The target is a SpoU rRNA methylase family protein from Psychroflexus.

Target sequence: MSQQLEHHQVGHIPTKAKLTLVIPELSSPANLGSIFRIADAFGVQCIFLTENVQQLMQSNRFKRTSRSTEQYLSTKQYSSTEDLLKQLQDSGSHLVALELTNKSQDISTYHFKNPNMALIIGHEKIGLSEDILEQIETHLHINMYGNNSSLNVAQCLGIGLYEISKQSNA

Starting binder: DEEDEEEREAELYRLLYFLKYYFGLSDEQFEAVMRAFERAMARFEDSDEVDEEDREVFFLTFLIRLILYAYRRQLREREQ

The two are predicted to dock like this:
């Protein structure tokens, strides 16, 4: 029936499902703005930010790329990524890192089974620290044909959320 | 420098073609995306007040629009 809804009304995540983002470190306000825009479009319920990352939201570059989506998204500041990931895991969230690692799998062939997911995204240049990665059970990467991707973090998130959305309606 | 700009632009076109394959866009759909990109680029290049940060934001924003286009197409196909 409803083929076109208002942008902020299009959240087709199951009522008991949760999709959250965790951003421990990030340098570019423009990247954060793009992350917010994508998160809103895909119906992410909450974005966890450290204080340093949240400060990027004051930048004009953030505001230009986010297109006001920060008004529709729940954000929560946190101080310890290690403690937050434990809390999310204890509450039933499947922890997923979007990062190429020695154990990562191609996201296009990965089967998502838990509707509650926390996506952890790393810094543009250095990724996620080894200590953080050791806490995360699932590492996924995006495989590009013939080219090692230099996709920026927001593009990786967009592709990741696209793959999750594709499977959630299968 | 213009050589750096040409290299960066060429990399962007390669990324757009990669995303065409990744999202399974038809040739017609991709042509529509490319026309929109070229119009936006032309207006951007004609502007006298563009700095390096504005250029970075422009390219990032357009790539995000492509990702959102693919997502909205996915939603429409499921509604039908």
């Amino acid at each position: 029936m409803s083929q076109q809804l208002e942008h902020h009304q299009v959240g087709h995540i199951p009522t008991k499902a949760k999709l959250t983002l965790v951003i421990p470190e990030l340098s570019s306000p423009a990247n954060l703005g793009s992350i917010f825009r994508i998160a809103d479009a895909f119906g992410v319920q909450c974005i966890f930010l450290t204080e340093n990352v949240q400060q990027l939201m004051q930048s004009n570059r953030f505001k230009r790329t986010s297109r006001s989506t920060e008004q529709y998204l729940s954000t929560k500041q946190y101080s310890s990524t290690e403690d937050l990931l434990k809390q999310l895991q204890d509450s039933g969230s499947h922890l997923v890192a979007l990062e190429l690692t020695n154990k990562s799998q191609d996201i296009s062939t990965y089967h998502f089974k838990n509707p509650n997911m926390a996506l952890i995204i790393g810094h543009e240049k250095i990724g996620l620290s080894e200590d953080i990665l050791e806490q995360i059970e699932t590492h996924l990467h995006i495989n590009m044909y013939g080219n090692n991707s230099s996709l920026n973090v927001a593009q990786c998130l967009g592709i990741g959320l696209y793959e999750i959305s594709k499977q959630s309606n299968a | 420098d213009e050589e750096d700009e040409e290299e960066r632009e060429a990399e962007l076109y390669r990324l757009l073609y990669f995303l065409k394959y990744y999202f399974g866009l038809s040739d017609e759909q991709f042509e529509a995306v490319m026309r929109a990109f070229e119009r936006a680029m032309a207006r951007f290049e004609d502007s006298d007040e563009v700095d390096e940060e504005d250029r970075e934001v422009f390219f990032l924003t357009f790539l995000i629009r492509l990702i959102l286009y693919a997502y909205r197409r996915q939603l429409r196909e499921r509604e039908q």

All structures and outcomes here were predicted by computer, and none was tested in the laboratory.

The first mutant, V57->Y + I64->F, was expected to hurt binding. In the binder's third helix, V57 had rested on target T65, and I64 had nestled among target S34, R37, I38 and A154. Aromatic rings may have been too bulky here, but the mutant could not be placed reliably, and the starting binder remained the best design so far.

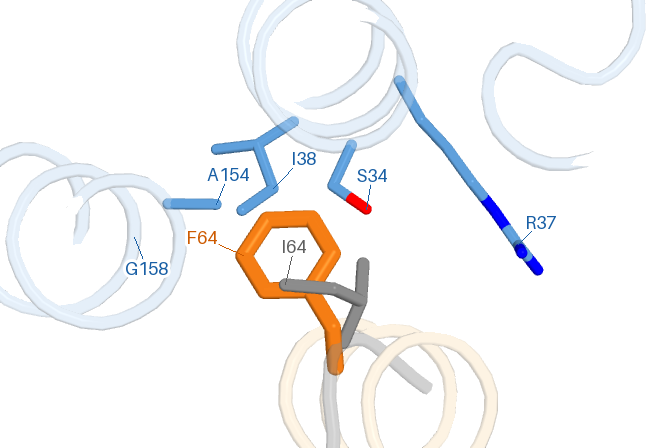
I64->F, overlaid on the earlier pose near target S34, R37, I38 and A154, with the old side chain gray, the new one orange and target residues blue. Only one of the repeated predictions is pictured each time, with dashes for its possible hydrogen bonds; the description keeps to bonds found in a majority of the models.

F23->Y + L60->P was also expected to hurt. F23, in the binder's first helix, had lain against target Y162, and L60, in the third, against target A30. The mutant's position was uncertain. Proline tends to disrupt helices, making it a plausible but unproven cause.

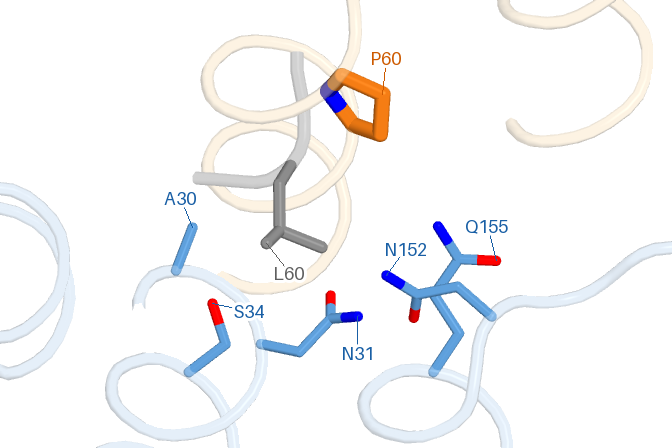
L60->P, overlaid on the earlier pose near target A30, S34 and N152.

For F23->S + E79->Q, the expected effect was harmful, with no dependable binding arrangement. Binder E79, at the end of the third helix, had no lasting target contact, so suspicion fell on losing the ring that met target Y162.

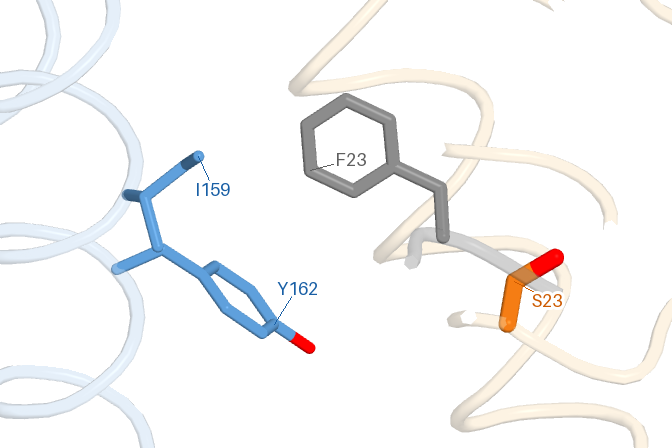
F23->S beside target I159 and Y162.

F23->W + L68->I + E79->K was expected to hurt and left the placement unresolved. Tryptophan enlarged the ring facing target Y162, while isoleucine altered a third-helix side chain that had only grazed target R37 and A41. Their effects could not be separated from the charge reversal.

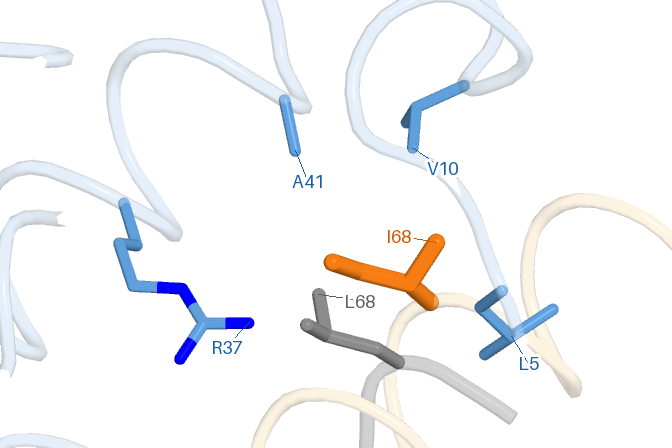
L68->I near target V10, R37 and A41.

L60->F + L68->H was expected to hurt as well. Rings replaced the binder's leucines beside target A30 and near target R37 and A41. They may have fitted poorly, though no trustworthy pose was available to show it.

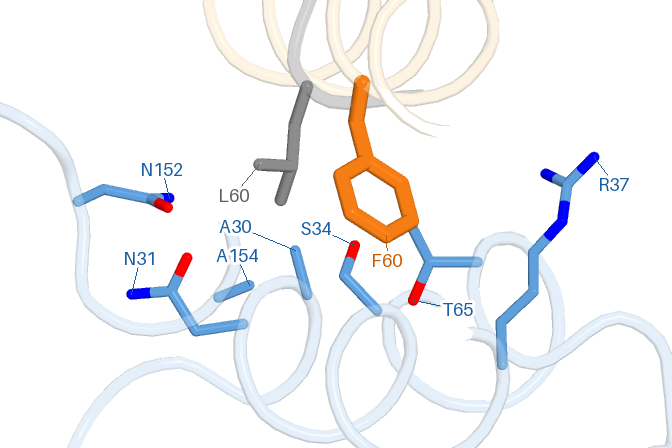
L60->F, overlaid on the earlier pose near target A30, S34 and N152.

The mutant F23->H + E79->S was expected to hurt and had no well-defined position either. Histidine offered target Y162 a smaller, more polar ring. Binder position 23 may prefer phenylalanine, but it never changed alone.

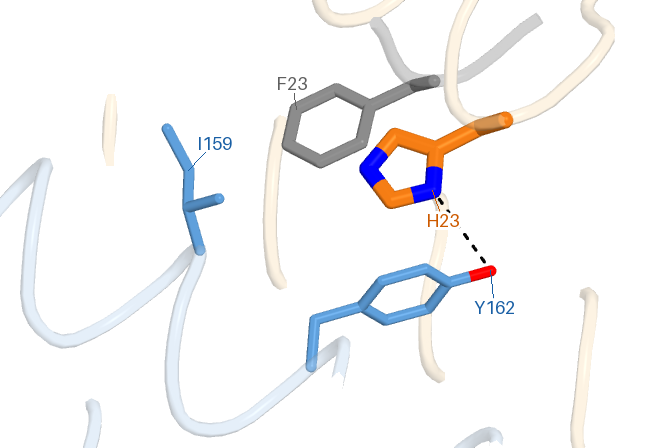
F23->H beside target I159 and Y162.

L15->Q + F18->N + R65->Q was expected to make little difference and was not kept. In the binder's first helix, L15 had leaned on target L151, whereas Q15 only brushed target N148 and Q155. Binder position 18 traded contact with target M144 for a hydrogen bond to the backbone of target Y145, and position 65 stayed at the fringe of target R37. Binder D51 and D54 gained salt bridges to target R61 while binder R78 lost its backbone hydrogen bonds, so gains and losses may have balanced.

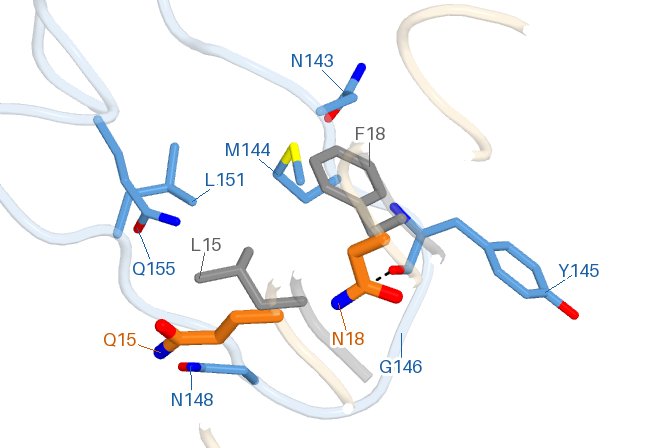
F18->N + L15->Q near target M144, Y145, L151 and Q155.

I67->Q + Y71->Q + R78->D was expected to hurt. Along the binder's third helix, I67 had covered target Q155 and G158, Y71 had met target F42 and S165, and R78 had hydrogen-bonded to the backbone of target S165 and K166. Removing so much together may explain why no clear pose emerged.

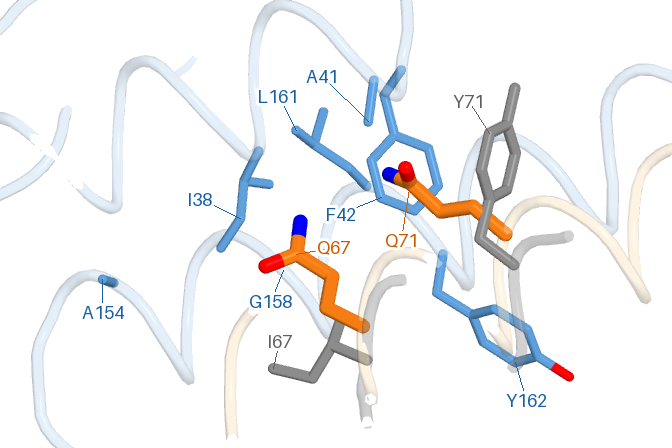
Y71->Q + I67->Q, overlaid on the earlier pose near target F42, G158 and Y162.

T61->D was expected to help greatly. In the binder's third helix, threonine had hardly reached target R37, but aspartate formed salt bridges with target R37 and R67. Binder L60 also picked up target N152. This lone substitution probably worked by placing a negative charge between positive side chains, and the mutant became the best design so far.

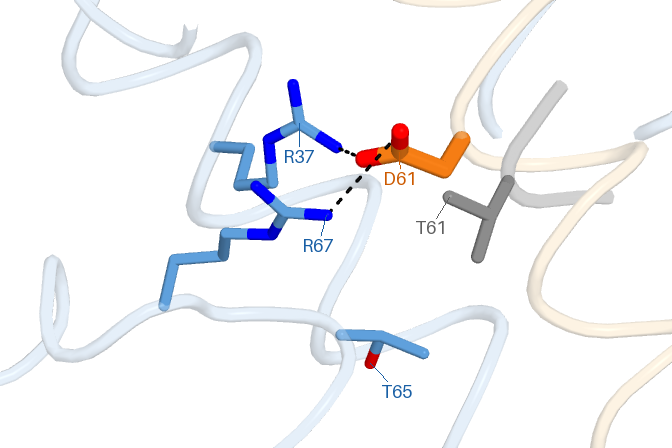
T61->D beside target R37, T65 and R67.

Against that design, L15->N + F23->Y + D54->Y was expected to hurt. Binder N15 settled against target Q155, which leucine had only skimmed, and Y23 retained the contact with target Y162. Binder D54 had formed salt bridges with target R61 and R64, whereas tyrosine merely lay against R64. Losing that charge was a likely cost.

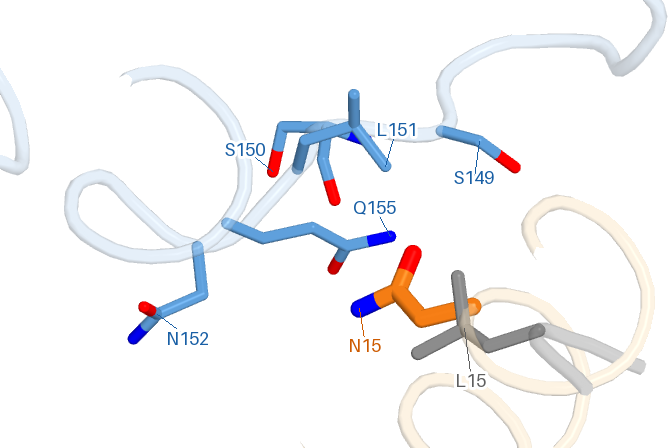
L15->N near target S149, L151 and Q155.

R43->S + E53->D was expected to be roughly neutral and was set aside. Binder position 43, in the second helix, had no persistent target contact either way. The shorter D53 lost some packing but preserved the salt bridge to target R61, suggesting that charge mattered more than length.

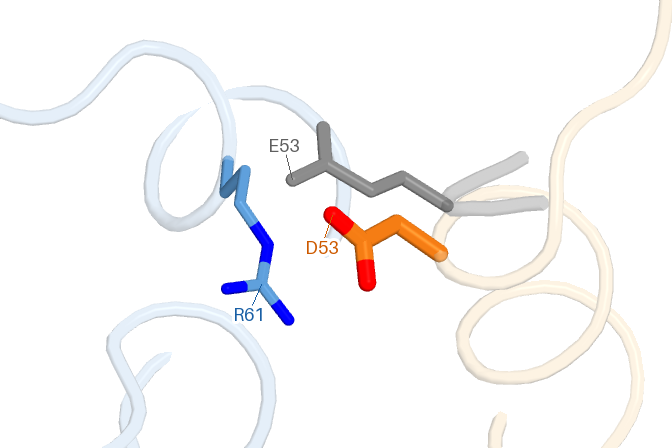
E53->D beside target R61.

D1->S + V57->D was expected to help. Binder position 1 stayed clear of the target. V57 had made only nonpolar contact with target R61 and T65, while D57 formed salt bridges with target R61 and R64. Matching this basic patch probably drove the gain, although it was not tested alone. Both substitutions entered the best design so far.

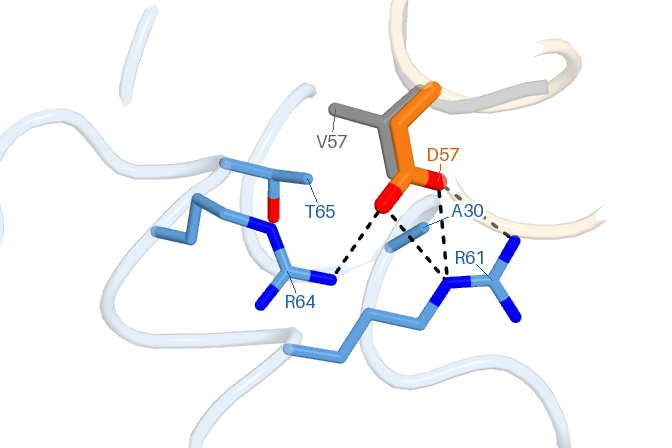
V57->D near target R61, R64 and T65.

L60->E + I64->L + L75->M was expected to help too. Binder L60 had rested on target A30 and S34. Glutamate stayed against S34 and added hydrogen bonds to target N152 and Q155, whose amides suit a carboxylate partner. Binder L64 kept isoleucine's contacts with target S34, I38 and A154, M75 came just within reach of target S165, and binder L68 gained target I38 and F42. Either hydrogen bonding or closer packing could have contributed, and all three substitutions were carried into the best design so far.

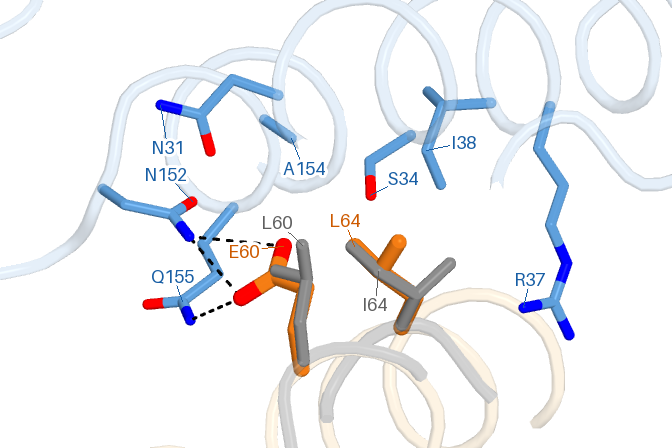
I64->L + L60->E near target S34, I38, N152 and Q155.

F18->R + R65->Q + Y71->Q was expected to hurt. Binder R18 still touched target M144, reached target N147 and hydrogen-bonded to the backbone of target Y145, while position 65 remained marginal. Binder Q71 kept target F42 but lost S165, and binder L19 and L64 slipped off target I159 and I38, respectively. As changes at 18 and 65 had been tolerated earlier, losing the tyrosine was a reasonable suspect.

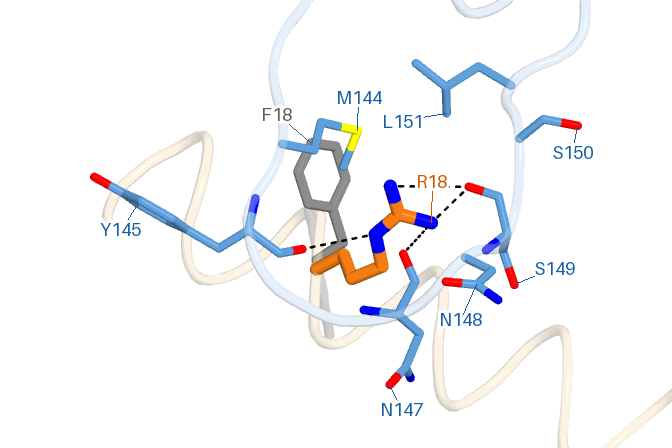
F18->R near target M144, Y145 and N147.

D61->M by itself was expected to hurt. Methionine lay against target R37 but could not reproduce the salt bridges to target R37 and R67. Together with the earlier threonine, this pointed to negative charge as the useful property at binder position 61.

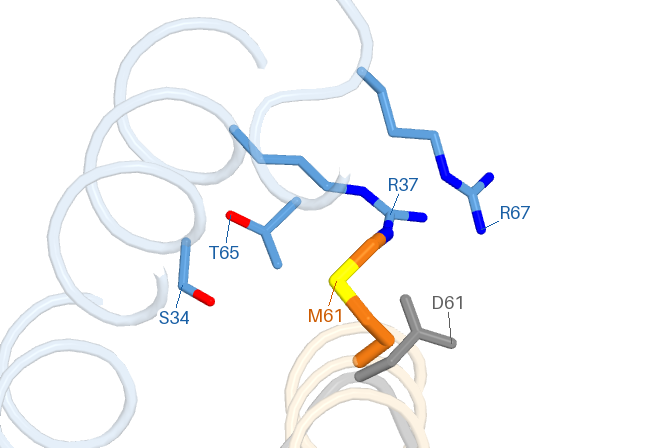
D61->M beside target R37 and R67.

With L68->K + Q74->A, binding was expected to suffer. Binder L68 had sat against hydrophobic target I38, A41 and F42, a poor setting for a charge, and lysine shifted toward target V10 and I13, keeping only A41. Alanine lost Q74's hydrogen bond to target S165 and most of its contact with target Y162 and K166. New contacts near the target's N-terminus apparently did not compensate.

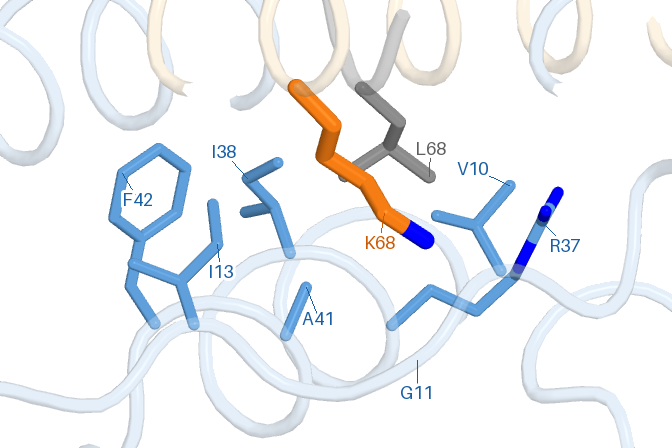
L68->K near target V10, I13, I38, A41 and F42.

R14->N + Y21->R + A70->G was expected to leave binding about the same and was not adopted. Binder position 14 exchanged a hydrogen bond with target S149 for a backbone-mediated one with target N147. Binder R21 reached target Y145, where tyrosine had made no stable contact, while G70 largely gave up alanine's contact with target Y162. These changes may have offset each other.

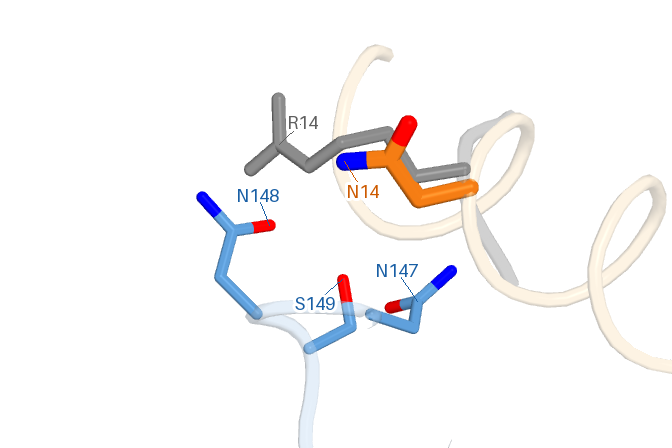
R14->N near target N147, N148 and S149.

L19->Q + L63->K was expected to hurt. Binder L19 had lain against hydrophobic target I159, but glutamine only grazed target Q155. Binder K63 pressed closer to Q155 than leucine had, and binder E60 lost its hydrogen bonds to target N152 and Q155. Lysine may have disturbed that network, though the lost nonpolar contact could also account for the result.

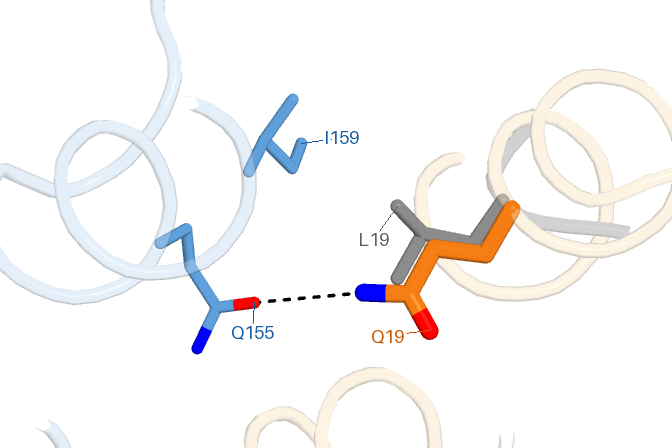
L19->Q near target Q155 and I159.

The best design overall carried D1->S + V57->D + L60->E + T61->D + I64->L + L75->M. It had a confidently modelled interface and was predicted to bind far better than the starting binder.

Final binder: SEEDEEEREAELYRLLYFLKYYFGLSDEQFEAVMRAFERAMARFEDSDEVDEEDREDFFEDFLLRLILYAYRRQMREREQ

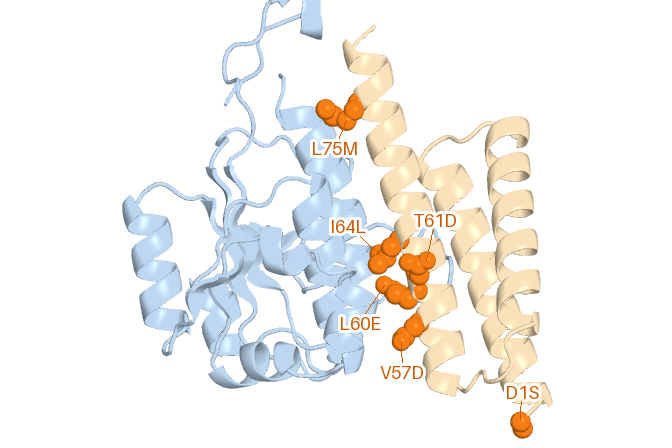
The final complex, with the target pale blue, the binder pale orange and side chains that differ from the start as orange spheres.

The predictions favored a third helix that meets the target's arginines with acidic side chains. The clearest evidence was for aspartate at binder position 61, facing target R37 and R67. Aspartate at 57 and either acid at 53 suited the patch around target R61 and R64, while glutamate at 60 suited target N152 and Q155.

Beside these charges, the models favored nonpolar packing: binder L64 and L68 around target I38, I67 over target G158, Y71 on target F42, L19 on target I159 and F23 on target Y162. Hydrogen bonds from binder Y22 to target E163, and from binder Q74 and R78 to target S165, bordered this surface. Binder positions 14, 15, 18 and 21 appeared more tolerant.

The predictions argued against removing the charge at binder position 61. More tentatively, since these changes came in combinations, they disfavored losing the acid at 54, aromatic rings at 57, 60 or 64, proline at 60, lysine at 63, replacing F23, and polar substitutes at 19, 67, 68 or 71.